The starting design is a nanobody of 112 residues, set against a DNA-binding protein from Flavobacteriaceae. It sits on a mostly helical surface of the target, with its CDR2 loop doing much of the touching and the framework and CDR3 filling in alongside.

Target sequence: MNSIKNLERLQLLHFLIKMEQTGSPMELADKLRVGERTAYLLLEQLKDYKAKIAYDRSRKTYFYKNDFELEVSISVAVSNGGQITHLFDGSYFVKG

Starting nanobody: EVQLVESGGGLVQAGGSLRLSCVASGINANINSMAWYRQPPGNERDWVATIFYDFIVYADSVKGRFTVSRDNAKNTLYLQMNSLEPEDTATYYCWDMRRKIWGQGTLVTVSS

Predicted structure:
Amino acid sequence: MNSIKNLERLQLLHFLIKMEQTGSPMELADKLRVGERTAYLLLEQLKDYKAKIAYDRSRKTYFYKNDFELEVSISVAVSNGGQITHLFDGSYFVKG
Amino acid sequence: EVQLVESGGGLVQAGGSLRLSCVASGINANINSMAWYRQPPGNERDWVATIFYDFIVYADSVKGRFTVSRDNAKNTLYLQMNSLEPEDTATYYCWDMRRKIWGQGTLVTVSS
Repeated sequence: MNSIKNLERLQLLHFLIKMEQTGSPMELADKLRVGERTAYLLLEQLKDYKAKIAYDRSRKTYFYKNDFELEVSISVAVSNGGQITHLFDGSYFVKG
Repeated sequence: EVQLVESGGGLVQAGGSLRLSCVASGINANINSMAWYRQPPGNERDWVATIFYDFIVYADSVKGRFTVSRDNAKNTLYLQMNSLEPEDTATYYCWDMRRKIWGQGTLVTVSS
């Protein structure tokens, strides 16, 4: 698994938590196209970035307990004979 | 500057279908990270669906009835709405997640 796909998953996870629309752990894993263990590891990664995340059993969603924003920027450019070509310009998160 | 224009809204009977379009235009416009929201009369905007690169996710209330798709060549995002219910009545907006830009909205009214 490449790191770009994991960053995309992390951004989508962040969006779903901010919208409070993750679903149960199993539903979240399905939305991220991973197993439940990987979904848990992605949640732990956000916590490593100092997100405070709780789970609401009645609404079946994870949510942030703090004011947390995740921004990811990735770009790929090449220089060929002094000409710069942007091949890829990164993924960004929606501010809630 | 990117601009979003929604279209395709209208009046439809319950059980019917409607397809909304959102055209992105302007310098460096793309539809890689987009969402549909809706605002029912007298209520706040609710998330409907997101297309984020190759991921597509839906709110529970529309899952199985609504389908998001896109045509990258036309910079157009679509929302196919089937089995419409009166509760789907709302102004529908597209949202560019990266640029944080809303479209002007298109009204959908579902009559019983």

Nothing here has been measured: the structures and binding outcomes are all computed predictions. Residues are numbered sequentially along each chain, without an antibody numbering scheme.

In CDR2, the binder's F55 lies among the target's K5, R9, L12, L32 and R33, while D54 forms salt bridges with K5 and R33. The binder's T50, W47 and M97 gather around the target's F15, and its Y37 and W47 reach M19. Each mutant is built from, and compared with, the reference, meaning the best design so far.

The first mutant combines Y to I at position 53 with D to N at position 54, and binding probably deteriorates sharply. In the reference, Y53 rests against the target's E8 and S91, and D54 supplies a negative charge between K5 and R33. The mutant removes both the ring and the charge, and cannot be placed reliably on the target. Either change could be responsible.

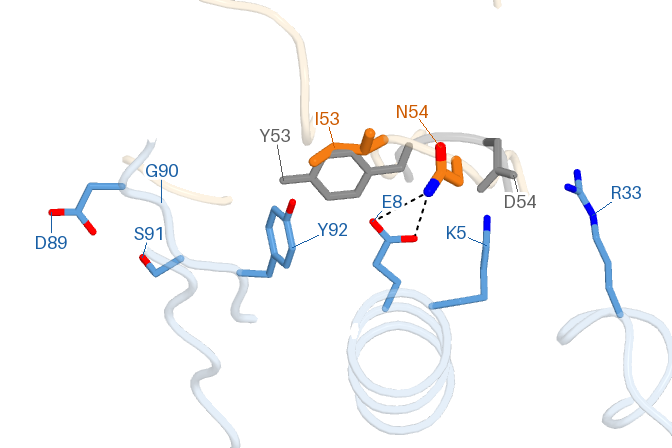
Y to I at position 53 and D to N at position 54 near the target's K5, E8, R33 and S91, with old side chains in gray, new ones in orange and target residues in blue. In every panel, a dashed line is a polar contact in that particular model; the discussion ignores those that don't recur across predictions.

Next come F to I at position 52 and F to D at position 55. The predicted outcome is a loss of affinity. F52 had touched the target's E8 and Q11, and F55 had covered L12 and L32. No dependable pose emerges. Putting a carboxylate beside leucines is plausibly costly, but both rings disappear together, so their effects cannot be separated.

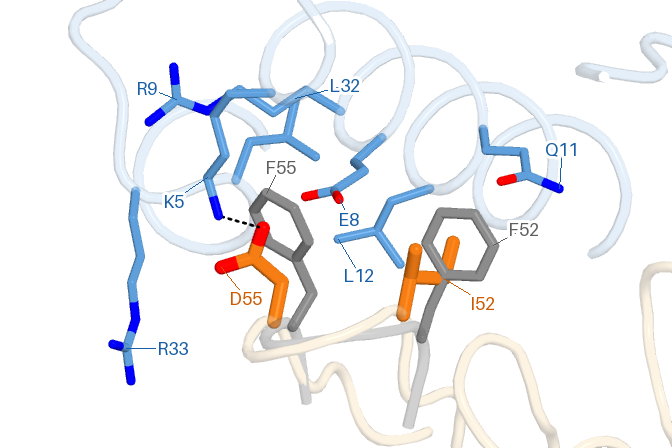
F to I at position 52 and F to D at position 55, with the target's E8, Q11, L12 and L32.

K to E at position 100, in CDR3, seems neutral for predicted binding. The lysine only grazes the target's K95, and the glutamate settles against it. Although the charges are now opposite, no salt bridge appears. The reference keeps its lysine.

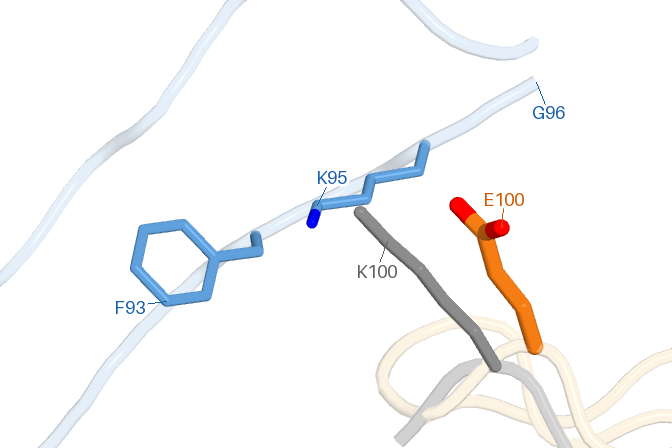
K to E at position 100, beside the target's F93, K95 and G96.

D to G at position 54 is a probable impairment. Glycine keeps the backbone hydrogen bond to the target's R33 but gives up the salt bridges to K5 and R33. The aspartate sits uncomfortably close to the target's E8, yet its favorable pairings apparently outweigh that repulsion.

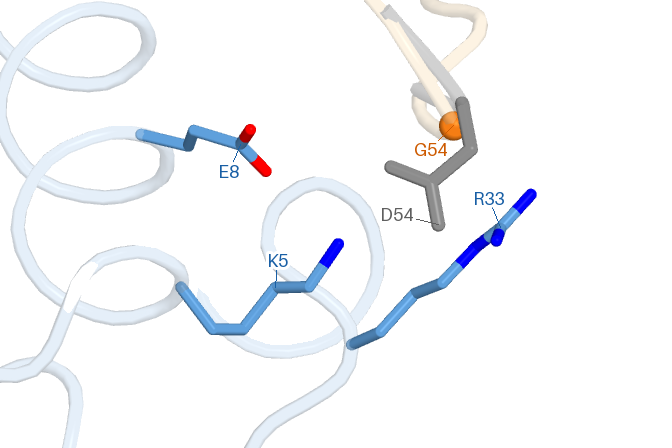
D to G at position 54, with the target's K5, E8 and R33.

Built into the reference, T to R at position 50 is expected to loosen binding greatly. The threonine touches the target's F15, in a greasy patch that includes L16 and M19. With arginine, the pose becomes uncertain. A long, charged side chain would likely struggle to find either water or a partner there.

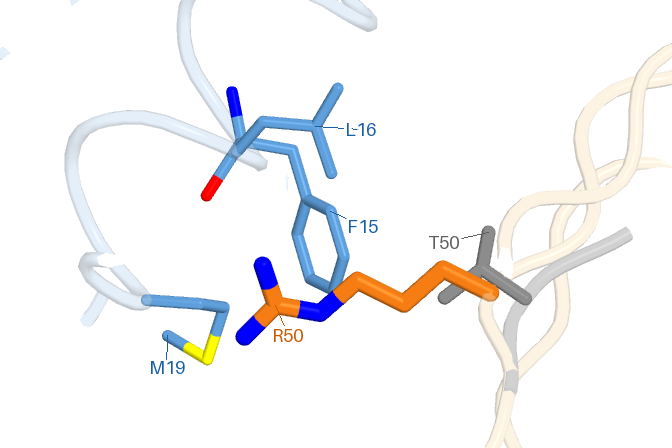
T to R at position 50, with the mutant laid onto the earlier design's pose near the target's F15, L16 and M19.

With Y to G at position 53, the computed affinity moves downward. The tyrosine's contacts with the target's E8 and S91 vanish, and glycine makes no lasting contact in their place. A side chain seems useful here, though glycine may also make the loop floppier.

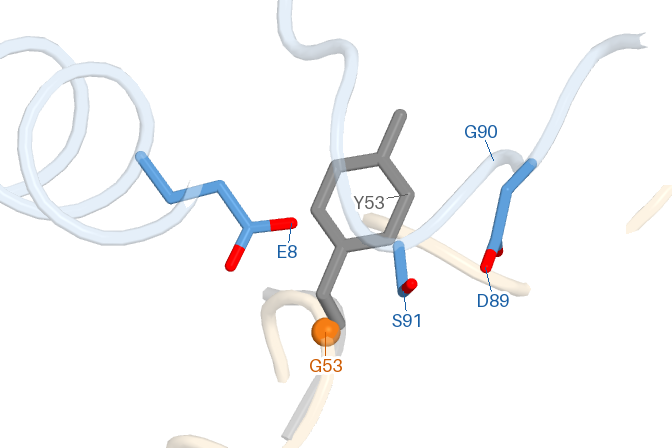
Y to G at position 53, near the target's E8 and S91.

For the mutant with M to L at position 97 and R to I at position 98, binding probably weakens. L97 stays on the target's F15, while I98 trades the arginine's contact with Y92 for F15 and V94. The whole binder shifts: its Y53 gains a hydrogen bond to the backbone of the target's Y92, but W47 and T50 leave F15, and V57 leaves L12. The new contacts may not repay those losses, and neither mutation can be blamed alone.

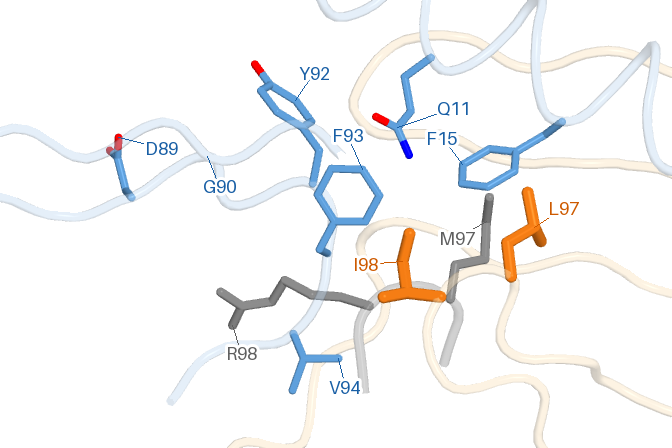
M to L at position 97 and R to I at position 98, with the target's F15, Y92 and V94.

Pairing F to Y at position 55 with Y to L at position 58 gives a predicted drop in affinity. Y55 keeps most of the phenylalanine's neighbors but loses the target's R9, and L58 lacks the faint touch that Y58 had on K31. The added hydroxyl may suit this partly hydrophobic site poorly, although the change at 58 could matter too.

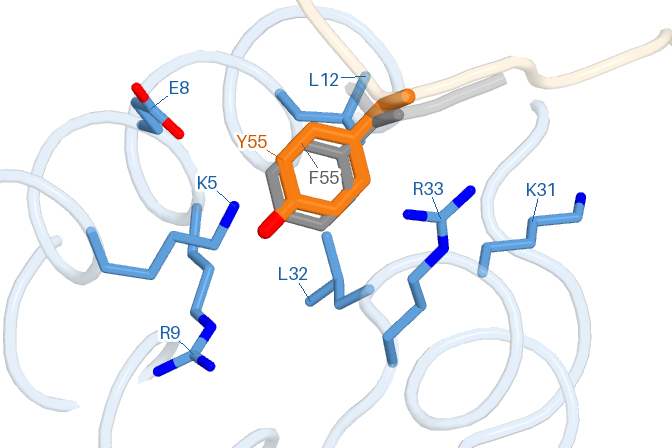
F to Y at position 55, among the target's K5, R9, L12, L32 and R33.

V to Y at position 57 seems to hurt modelled binding badly. The valine fits against the target's L12, L16 and K31, whereas the tyrosine mutant finds no convincing pose. The likely explanation is that a large ring has too little room here.

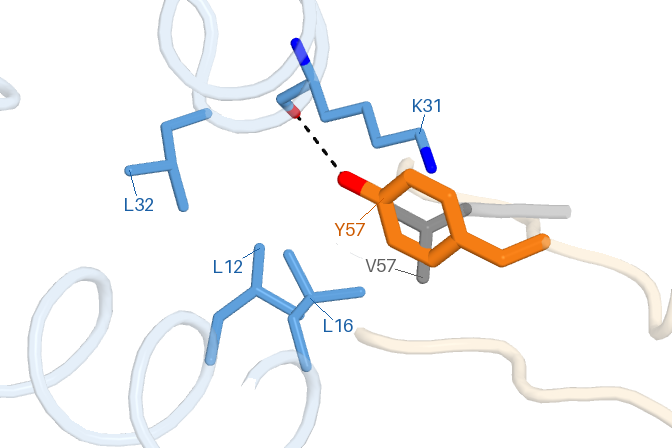
V to Y at position 57, with the target's L12, L16, K31 and L32.

T to L at position 50 is a probable improvement. Where threonine touched the target's F15, leucine reaches L12 and M19. The pose adjusts, bringing the binder's F52 onto F15, while W47 lets go of F15 and V57 of L12. Taken with the arginine result, this suggests that the patch rewards extra reach when the side chain is nonpolar. This mutant becomes the reference.

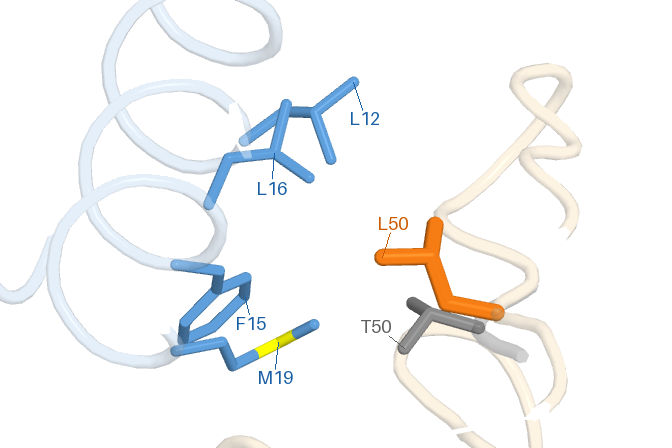
T to L at position 50, with the target's L12, F15, L16 and M19.

Introduced into this new reference, D to S at position 54 is predicted to loosen binding. Serine hydrogen-bonds to the target's K5 and retains the backbone bond to R33, but it cannot form salt bridges. Since glycine also falls short, the negative charge itself appears to matter.

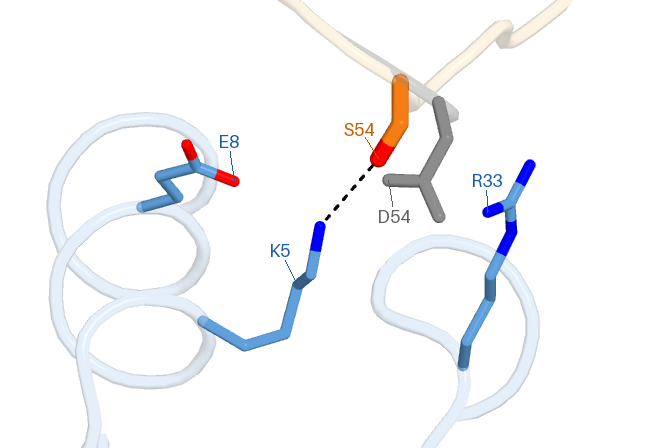
D to S at position 54, with the target's K5, E8 and R33.

Under N to R at position 30, in CDR1, the expected affinity falls. Neither side chain holds a contact with the target. Even so, the pose shifts, with the binder's Y53 meeting the target's Y92 and L50 slipping off M19. That lost contact may contribute, but the contacts do not explain why the binder moves.

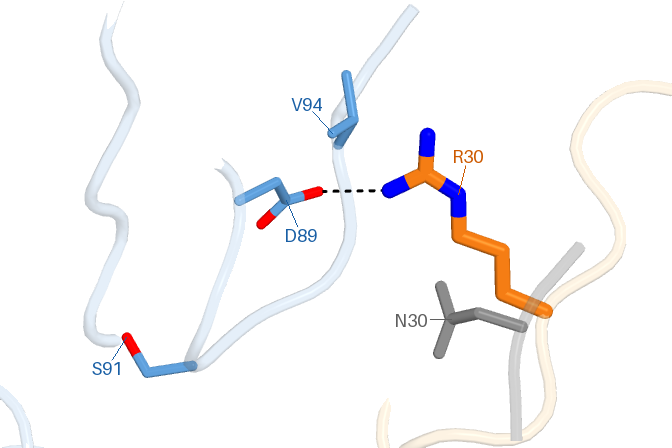
N to R at position 30, shown with the target's D89, S91 and V94.

For Y to N at position 53, binding probably improves. In the current pose, the tyrosine simply leans on the target's E8. Asparagine keeps that contact and adds a hydrogen bond, although the binder's F55 loses touch with R9. An amide is a natural donor to a carboxylate, which could explain why this smaller residue helps where glycine does not. The reference now carries L50 and N53.

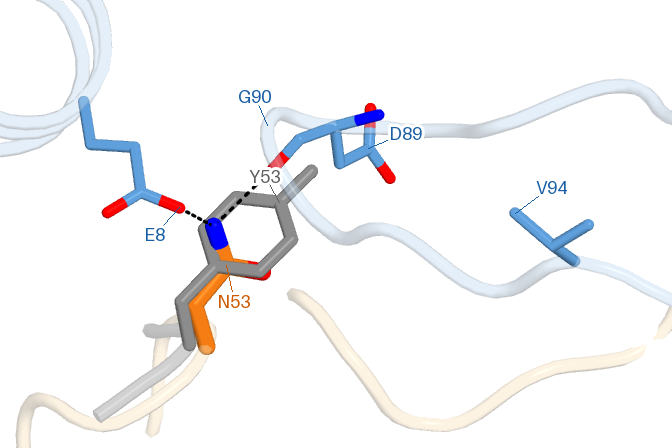
Y to N at position 53, near the target's E8, D89 and G90.

Next is F to R at position 55, with a large predicted loss of affinity. Arginine still touches the target's L12 and R33, but it loses K5 and L32 and brings its positive charge close to that of R33. The neighbors suffer as well: N53 no longer nestles against E8, and D54 loses its salt bridge to K5. Repulsion and a poorer fit probably both contribute.

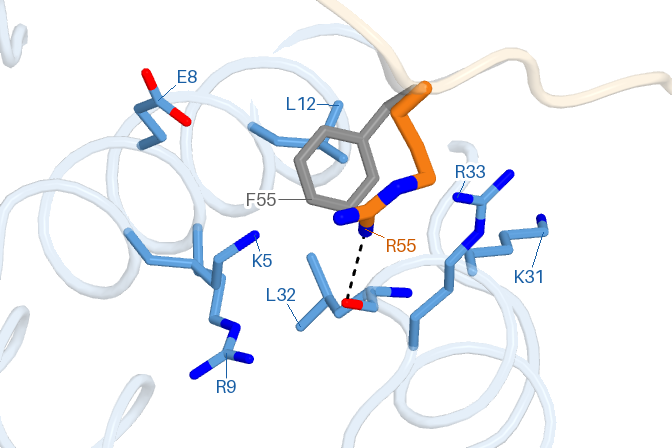
F to R at position 55, among the target's K5, L12, L32 and R33.

F to M at position 55 also seems to hurt severely in the prediction. Methionine touches the target's E8 and L12, abandoning K5, L32 and R33. Elsewhere, L50 leaves M19, N53 sits less snugly on E8, and D54 loses its salt bridge to R33. Hydrophobicity alone appears insufficient, and the flat phenyl ring may help hold the surrounding loop in place.

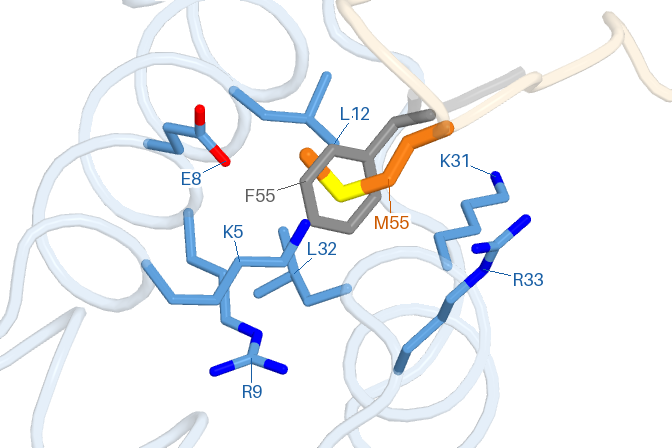
F to M at position 55, with the target's K5, E8, L12, L32 and R33.

L to T at position 50, which restores the original residue, is a probable impairment. Threonine returns to the target's F15 and gives up L12 and M19. As the pose shifts, the binder's Y37 regains M19 and W47 regains F15 and L16. However, F52 leaves F15, and K100 loses a salt bridge it has been making with the target's E69. Leucine's advantage therefore seems to hold with N53 present, and L50 stays.

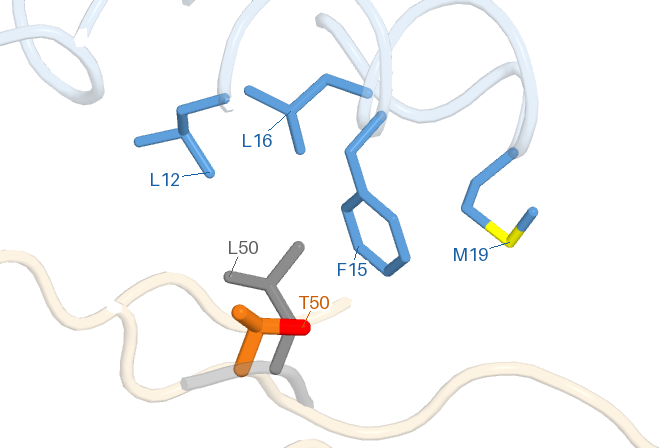
L to T at position 50, with the target's L12, F15, L16 and M19.

Engineered together into the reference, M to L at position 97 and K to E at position 100 are predicted to tighten binding. L97 keeps the methionine's contact with the target's F15 and adds M19. E100 exchanges the lysine's salt bridge to E69 for one to K18, despite remaining near the negative E69. Both mutations have appeared before, L97 in a weaker pair and E100 to no clear effect, but those mutants lacked L50 and N53. The earlier changes may have created a more suitable setting, though neither mutation can claim the gain alone. Both are kept.

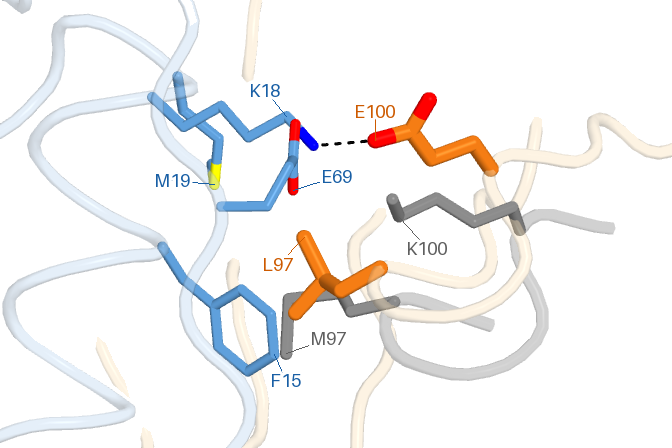
M to L at position 97 and K to E at position 100, with the target's F15, K18, M19 and E69.

That mutant is the best design overall, carrying L50, N53, L97 and E100. Its interface is modelled with confidence, and its predicted binding is far better than that of the starting design.

Final nanobody: EVQLVESGGGLVQAGGSLRLSCVASGINANINSMAWYRQPPGNERDWVALIFNDFIVYADSVKGRFTVSRDNAKNTLYLQMNSLEPEDTATYYCWDLRREIWGQGTLVTVSS

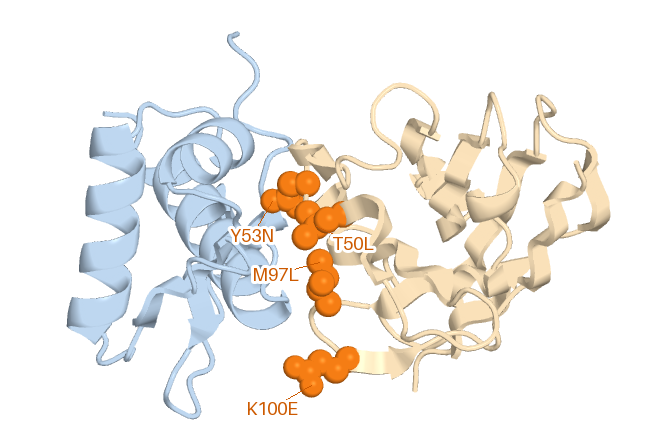
The final complex, with the target in pale blue, the binder in pale orange and the side chains that differ from the start as orange spheres.

The predictions favor a binder that covers the target's hydrophobic L12, F15 and M19 with well-fitting nonpolar side chains. Leucine at binder position 50 has the clearest support. F52, L97 and W47 complete that cover, although their separate contributions are untested. Position 55 favors phenylalanine against the target's K5, L12, L32 and R33, and position 57 favors compact valine over tyrosine.

Around this core, the predictions favor specific polar partners: asparagine at 53 to hydrogen-bond with the target's E8, and aspartate at 54 to pair with K5 while its backbone holds R33. Glutamate at 100 can reach K18, but its benefit is seen only together with L97. The changes to avoid are arginine at 30, 50 or 55, methionine at 55, a bulky ring at 57, glycine at 53, and removal of the negative charge at 54.